Substitutions in a minibinder against photosystem reaction center subunit H

The site on photosystem reaction center subunit H posed a mixed chemical problem. Its strands and loops offered backbone groups that needed hydrogen-bond partners, interspersed with nonpolar side chains that an 85-residue minibinder had to cover. All structures and binding outcomes described here were computed, and none was measured.

Target sequence: MPSIYAKGLTGKKVVATDGTEVGKLESVIADMRTGELINILIKPDISFDTSGLDMEGDFIRIPFVAVKAAKDVVTIDMNKLRYDTRDLASIEV

Starting binder sequence: GLVTEEVESEEELEEALEEALEELEEIYENADEDTPSFAFRIVYENTVYLLRFDAKTGVILYGTGDVGDIEVILHFIDPDTLEIN

Computed backbone of the complex, before any changes:
């Protein structure tokens, strides 16, 4: 059975557009029939705050539309992906 | 764009993968802002081999999965380092 070997880009560094280091690329999820890209999975750095982010197990799940660049590092726009609780400040007593 | 192909032997699979990689490298080298994303979906027995150029990011991705799965895991690859064994 033939197989394709390539120098993988697994473990590629992931940074936010503001320069914050997020973690490392784990995988890209695509539709099996169309090849359309759906999500990326990121292993967060141990010090990275994942509050308000969508998680799949230990991985951050990011919609592929948030990816801005993928050359040497994967750059993502995180600002719209965190749940922001400030709009819920009316709960204060 | 998508090209789907089903092959009947390991030799045909190897040829189809080589042709797909050559076409994707050509797309990658000649891409401009009007170039769409393009993928090859090659089926051999119960395995799907998916190769894709993503126009948004300008990268090539590769992965394999079982026929009948809904989703497949892909990895960014460097086209200059690809080998078929």
């Amino acid at each position: 059975m033939p197989s394709i070997y390539a120098k993988g880009l697994t473990g590629k560094k992931v940074v936010a557009t503001d320069g914050t280091e997020v973690g490392k690329l784990e995988s890209v999820i695509a539709d099996m029939r169309t090849g359309e890209l759906i999500n990326i999975l990121i292993k967060p750095d141990i010090s990275f705050d994942t509050s308000g982010l969508d998680m799949e197990g230990d991985f951050i799940r990011i919609p592929f539309v948030a990816v801005k660049a993928a050359k040497d590092v994967v750059t993502i726009d995180m600002n719209k992906l965190r749940y922001d609780t400030r709009d819920l400040a009316s709960i204060e007593v | 764009g998508l090209v789907t192909e089903e092959v009947e032997s390991e030799e045909e699979l190897e040829e189809a993968l080589e042709e797909a990689l050559e076409e994707l490298e050509e797309i990658y080298e000649n891409a401009d802002e009007d170039t769409p994303s393009f993928a090859f979906r090659i089926v051999y027995e119960n395995t799907v081999y998916l190769l894709r150029f993503d126009a948004k990011t300008g990268v090539i991705l590769y992965g394999t999965g079982d026929v009948g799965d809904i989703e497949v895991i892909l990895h960014f690859i460097d086209p200059d380092t690809l080998e078929i064994n």

In the starting model, binder strands 5 and 6 paired with the target backbone, strands 3 and 4 lay against target L37, and helix 1 met the target's N-terminus. Each variant was made from the running best, initially this design, and compared with it. Residues belong to the binder unless labelled as the target's.

1. R41I with V72Y ranked far worse. In strand 2, R41 had hydrogen-bonded to the target M32 backbone and rested on target R33, whereas isoleucine scarcely reached that loop. In strand 5, Y72 kept the backbone bond to target A30 but stopped packing against it. Either loss could have been responsible.

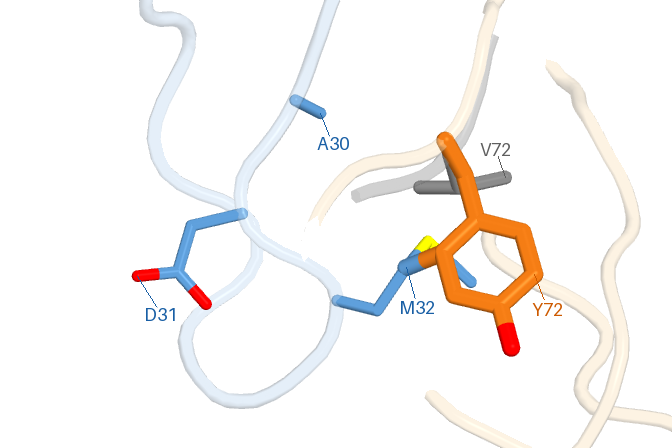
V72Y near target A30, D31 and M32, with the old side chain gray, the new one orange and target residues blue. The close-ups each come from a single predicted structure, whose polar contacts are dashed; only those that persist from model to model count as bonds in the text.

2. R52Y and N85D were expected to reduce affinity sharply. Tyrosine in strand 3 still touched target G35 and L37 but lacked arginine's hydrogen bond to the G35 backbone. The terminal D85 stayed paired with target S3 but left target Y5, and R41 lost contact with target R33.

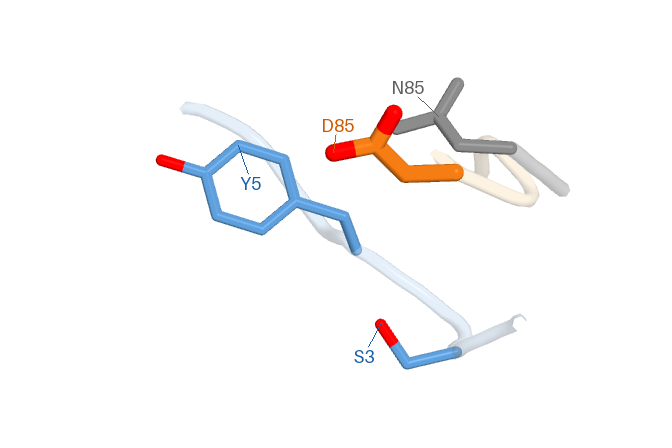
N85D beside target S3 and Y5.

3. L61F, F76I and D78F left the ranking about unchanged. F61 in strand 4 added target L25, and the loop residue F78 reached target L9. However, I76 in strand 5 gave up target V28, A70 and L9, including the backbone bond to the last. Gains and losses may have cancelled.

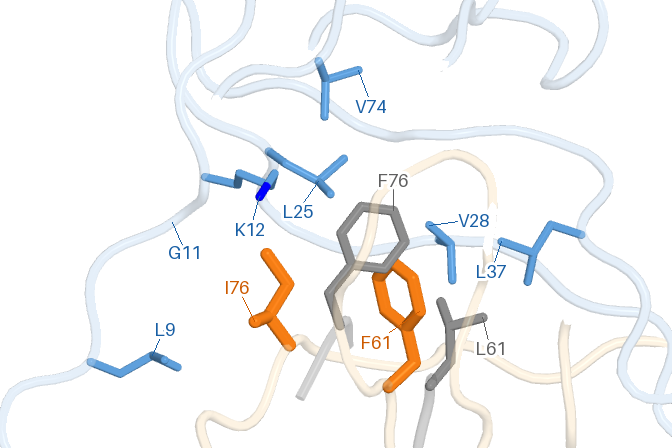
F76I and L61F among target L9, G11, L25, V28 and L37.

4. The variant carrying R41Y, E71I and I77L ranked worse. Y41 bonded to the backbone of target M32 and G35 but left target R33. In strand 5, I71 retained target I29 and lost target I38, while L77 still touched target A6. The backbone bond between F76 and target L9 also disappeared.

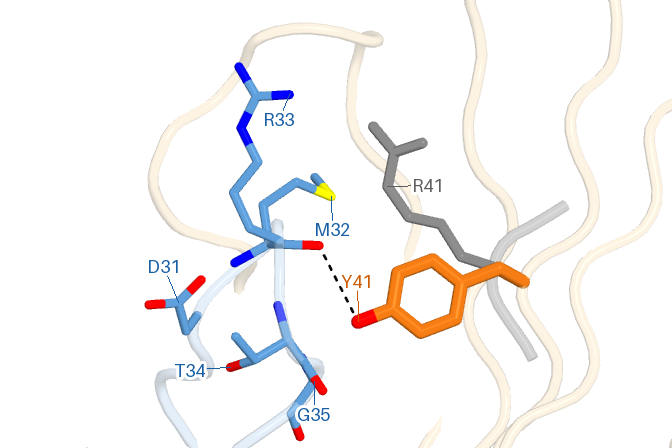
R41Y beside target M32, R33 and G35.

5. D54L with F76W was predicted to reduce affinity. L54 in strand 3 met target L37 and F64, as aspartate had. Tryptophan added target K12 but lost the backbone bond to target L9, and T57 left target F64. The extra nonpolar surface apparently did not compensate.

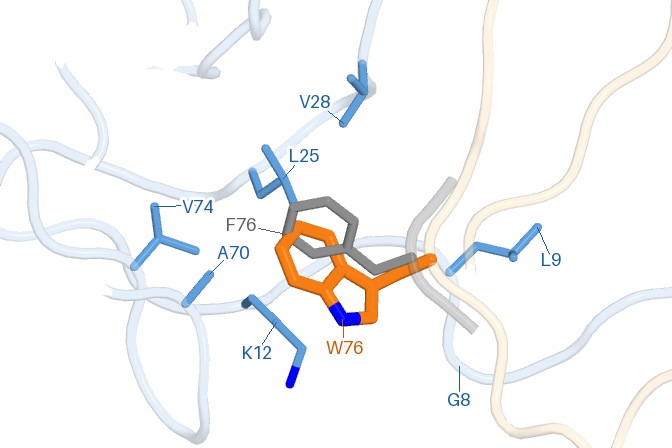
F76W among target L9, K12, L25, V28 and A70.

6. Together, T57F, G65I and E71K ranked worse. At loop position 57, threonine had touched only target F64, whereas phenylalanine also reached target L25, L37, I40, V67 and V74. I65 met target M32, and K71 kept glutamate's contacts. These gains may have been outweighed as L17 left target I4 and F76 lost its bond to target L9.

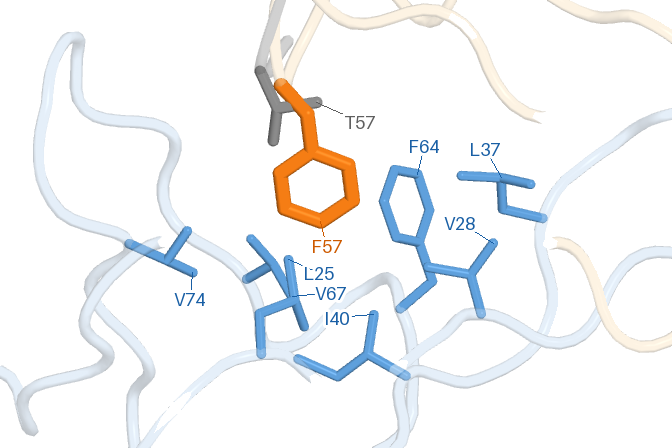
T57F among target L25, L37, F64 and V74, with the old binder laid onto the new pose.

7. T57L with E71Y ranked better, and both were carried forward in a new running best. L57 kept target F64 and gained a backbone hydrogen bond to target K12. Y71 covered target I29 and I38, a nonpolar pair probably better suited to a ring than a carboxylate. D69, L74 and F76 gained packing against target M32, V28 and S27, respectively. Neither substitution was tested alone.

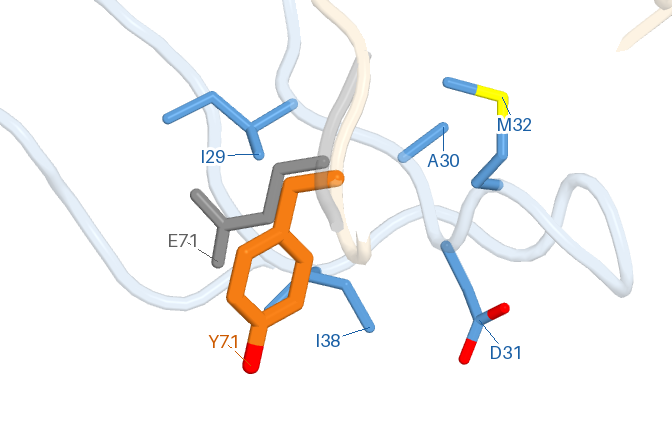
E71Y beside target I29 and I38.

8. L57V and L74Q were expected to reduce affinity greatly. Valine retained target F64 without the bond to target K12. In strand 5, L74 had paired with target V28 and covered target V28 and A30, but Q74 bonded to the target L9 backbone in a shifted pose. A polar amide probably suited this nonpolar patch poorly.

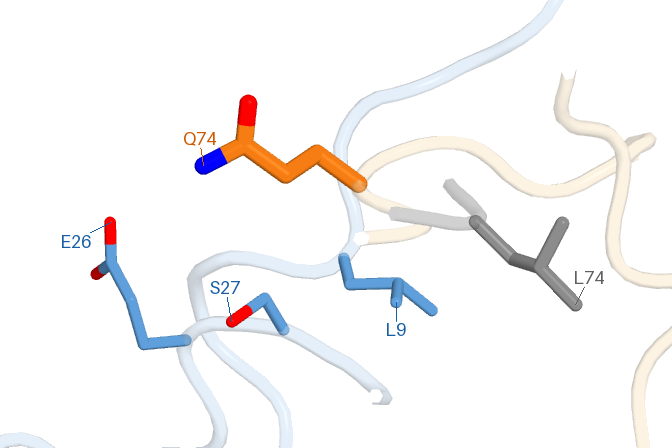
L74Q near target L9, E26 and S27, with the old binder laid onto the new pose.

9. G58D, I70K and Y71L ranked about level with the running best. D58, at the start of strand 4, only grazed target K12, where glycine had made no stable contact. The loop residue K70 preserved the backbone bond to target M32. L71 kept target I29 and lost target I38, with no evident net cost.

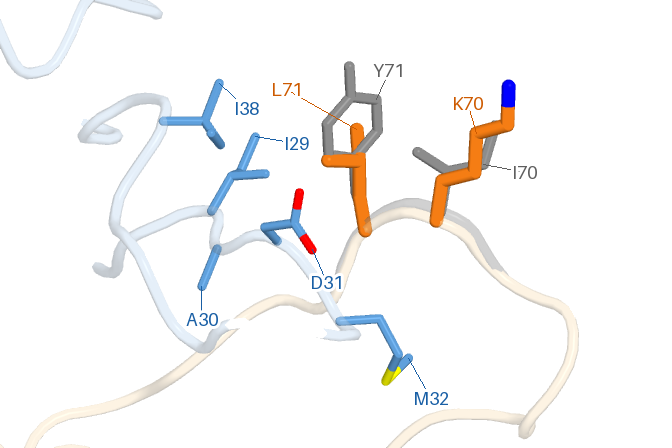
Y71L and I70K near target I29, M32 and I38.

10. F53Y with I70K and Y71L made little difference to the ranking. Position 53 in strand 3 had no lasting target contact with either ring. K70 again kept its backbone bond, an interaction that need not depend on the side chain, and L71 again lost target I38.

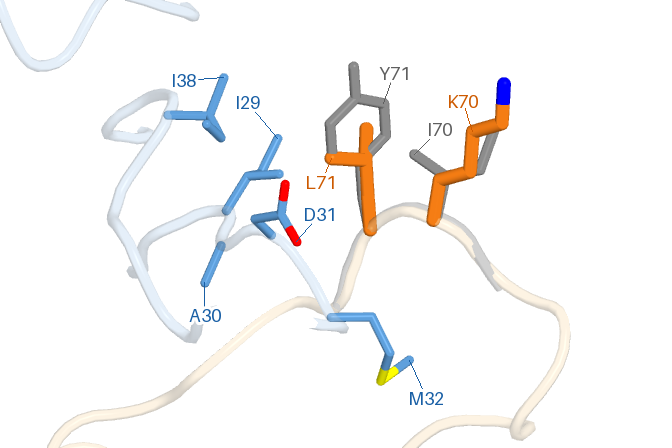
Y71L and I70K along target I29 to M32, with target I38.

11. Predicted affinity stayed about the same with G58D, Y71L and H75N. This time D58 formed a salt bridge with target K71, while binder L71 lost target I38. N75 in strand 5, like histidine, only brushed the target. The new charge pair brought no visible net benefit.

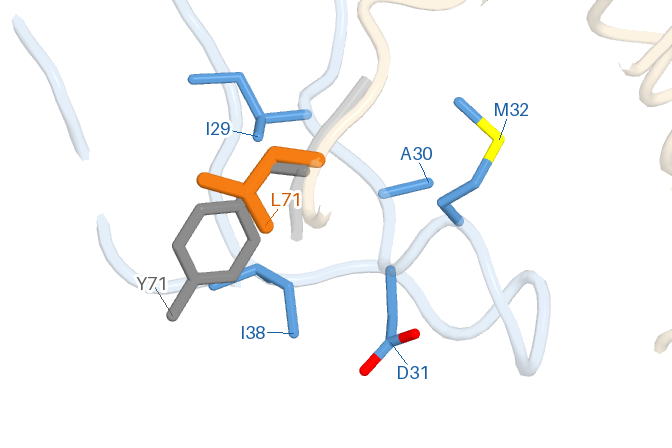
Y71L beside target I29 and I38.

12. D34N, L57T and D69E ranked worse. Loop position 34 had no persistent target contact, and E69 still touched target M32. Restoring threonine kept target F64, but the bond to target K12 vanished, as did L74's packing on target V28. This pointed to position 57 without isolating it.

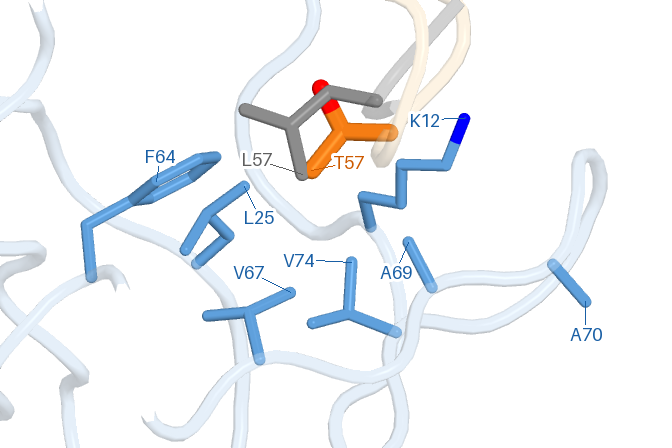
L57T near target K12, F64 and V74.

13. I70K with H75N ranked much like the running best. Backbone pairing with target M32 persisted, and position 75 remained marginal beside target S27. D69 lost its contact with target M32, which therefore seemed dispensable.

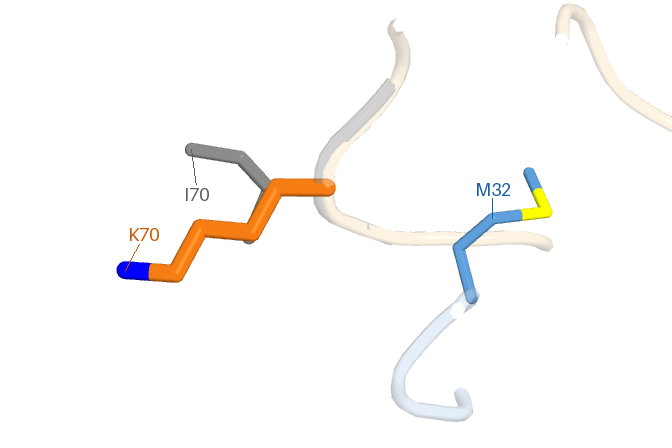
I70K beside target M32.

14. G58D with I70K was expected to leave affinity essentially unchanged. D58 skimmed target K12, A70 and K71, and K70 kept its backbone bond. L57 gained target L25 and V59 gained target K12, perhaps offset by the loss of D78's backbone bond to target K7.

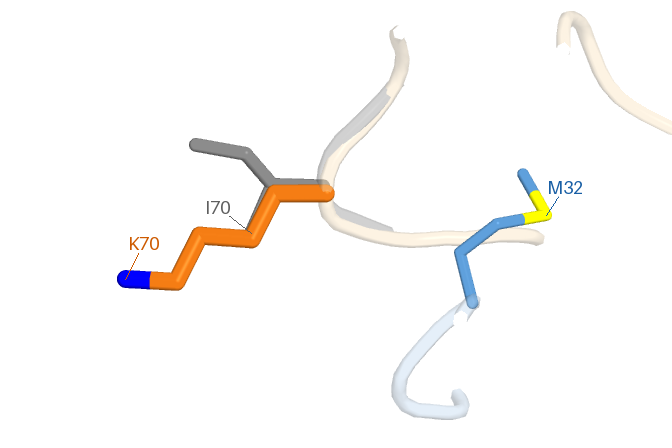
I70K and the neighbouring target M32.

15. The combination of L2K, L57I and I84S ranked far worse. In strand 1, K2 exchanged packing on target T34 for a bond to the target R33 backbone. I57 kept leucine's contacts, while S84 in strand 6 lost a faint touch on the target's N-terminus. R52 also lost a salt bridge to target E36, and L74 its packing on target V28. No single change clearly explained so large a drop.

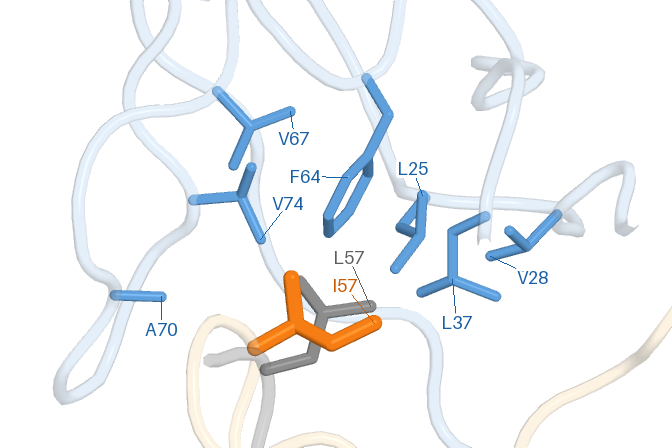
L57I among target L25, F64, V67 and V74.

16. D69G, Y71P and H75A were predicted to reduce affinity severely. G69 left target M32, P71 kept only target I38, and A75 hardly met the target. The pose shifted, and helix 1 lost contacts with target P2 and I4. Proline, which lacks an amide hydrogen and restricts the backbone, may have distorted the segment between the paired residues 70 and 72.

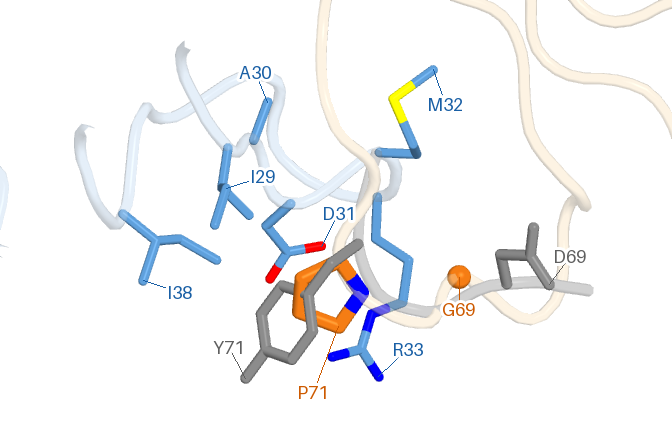
Y71P and D69G near target I29, M32 and I38.

17. Y44K with R52Y ranked far worse. K44 in strand 2 lost tyrosine's contact with target M1. Y52 kept the bond to target G35 this time but could not replace the salt bridge to target E36. As in variant 2, R41 left target R33, suggesting that R52 helped seat the binder on this loop.

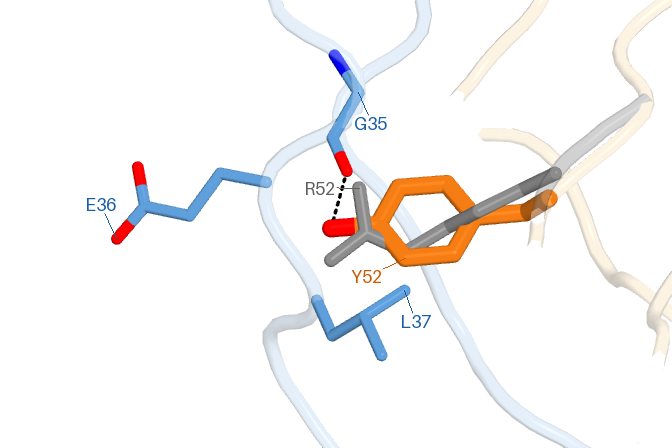
R52Y beside target G35, E36 and L37.

18. L57K and E83Y were expected to reduce affinity. K57 kept target F64 and bonded to the target V67 backbone, but its bond to target K12 was gone, and K56 lost its own bond to target V67. Y83 in strand 6 added packing to its pairing with target Y5. The adjacent lysines may have competed, and R52's salt bridge was also lost.

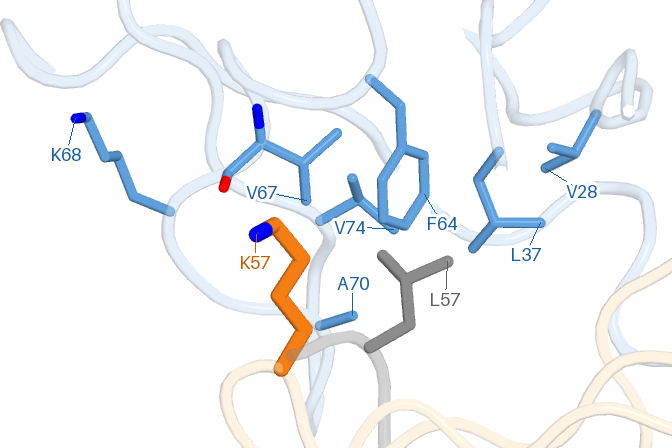
L57K near target F64 and V67.

19. G58D, I70K and F76P ranked better, and all three were retained. Because the first two had been neutral in variant 14, proline appeared decisive in this background. P76 kept target L25 while giving up target L9, S27 and V28. Meanwhile D58 gained a backbone bond to target K12, L57 reached target V74, and H75 settled on target S27. A compact, rigid residue ending strand 5 may have let these residues fit more closely.

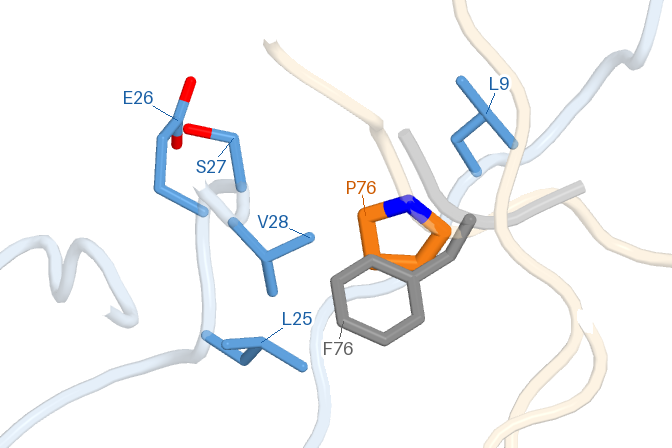
F76P near target L9, L25, S27 and V28.

Variant 19 was the best overall. Carrying T57L, G58D, I70K, E71Y and F76P, it ranked far better than the starting design, and its interface was predicted with confidence.

Final binder sequence: GLVTEEVESEEELEEALEEALEELEEIYENADEDTPSFAFRIVYENTVYLLRFDAKLDVILYGTGDVGDKYVILHPIDPDTLEIN

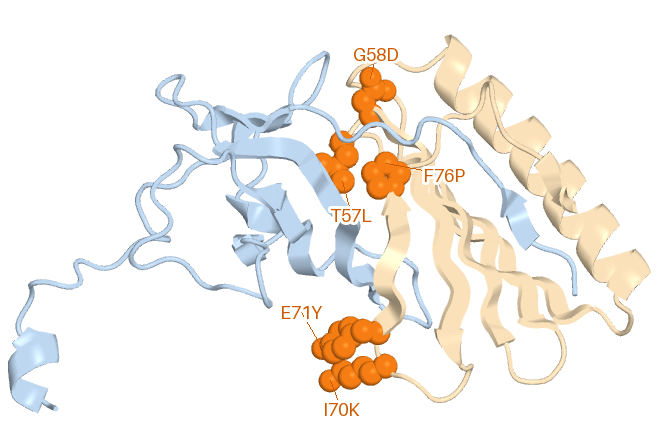
The final complex, with the target pale blue, the binder pale orange and side chains that differ from the start as orange spheres.

The predictions favored a binder that paired its backbone at positions 70, 72 and 74 with target M32, A30 and V28, and at 83 and 85 with target Y5 and S3. Around this framework they favored aliphatic V72 and L74 over the target strand, leucine at 57 against target F64 and V74, and arginines at 41 and 52 along the target loop from M32 to L37. Position 71 accepted tyrosine or leucine, proline suited 76 alongside D58 and K70, and positions 58, 70 and 75 tolerated polar replacements.

The changes to avoid, all inferred from combined substitutions, were replacing either arginine or L57, enlarging V72, placing proline at 71, and putting polar residues at nonpolar positions such as 74. Extra bulk alone did not ensure higher predicted affinity, particularly when backbone hydrogen bonds were lost with it.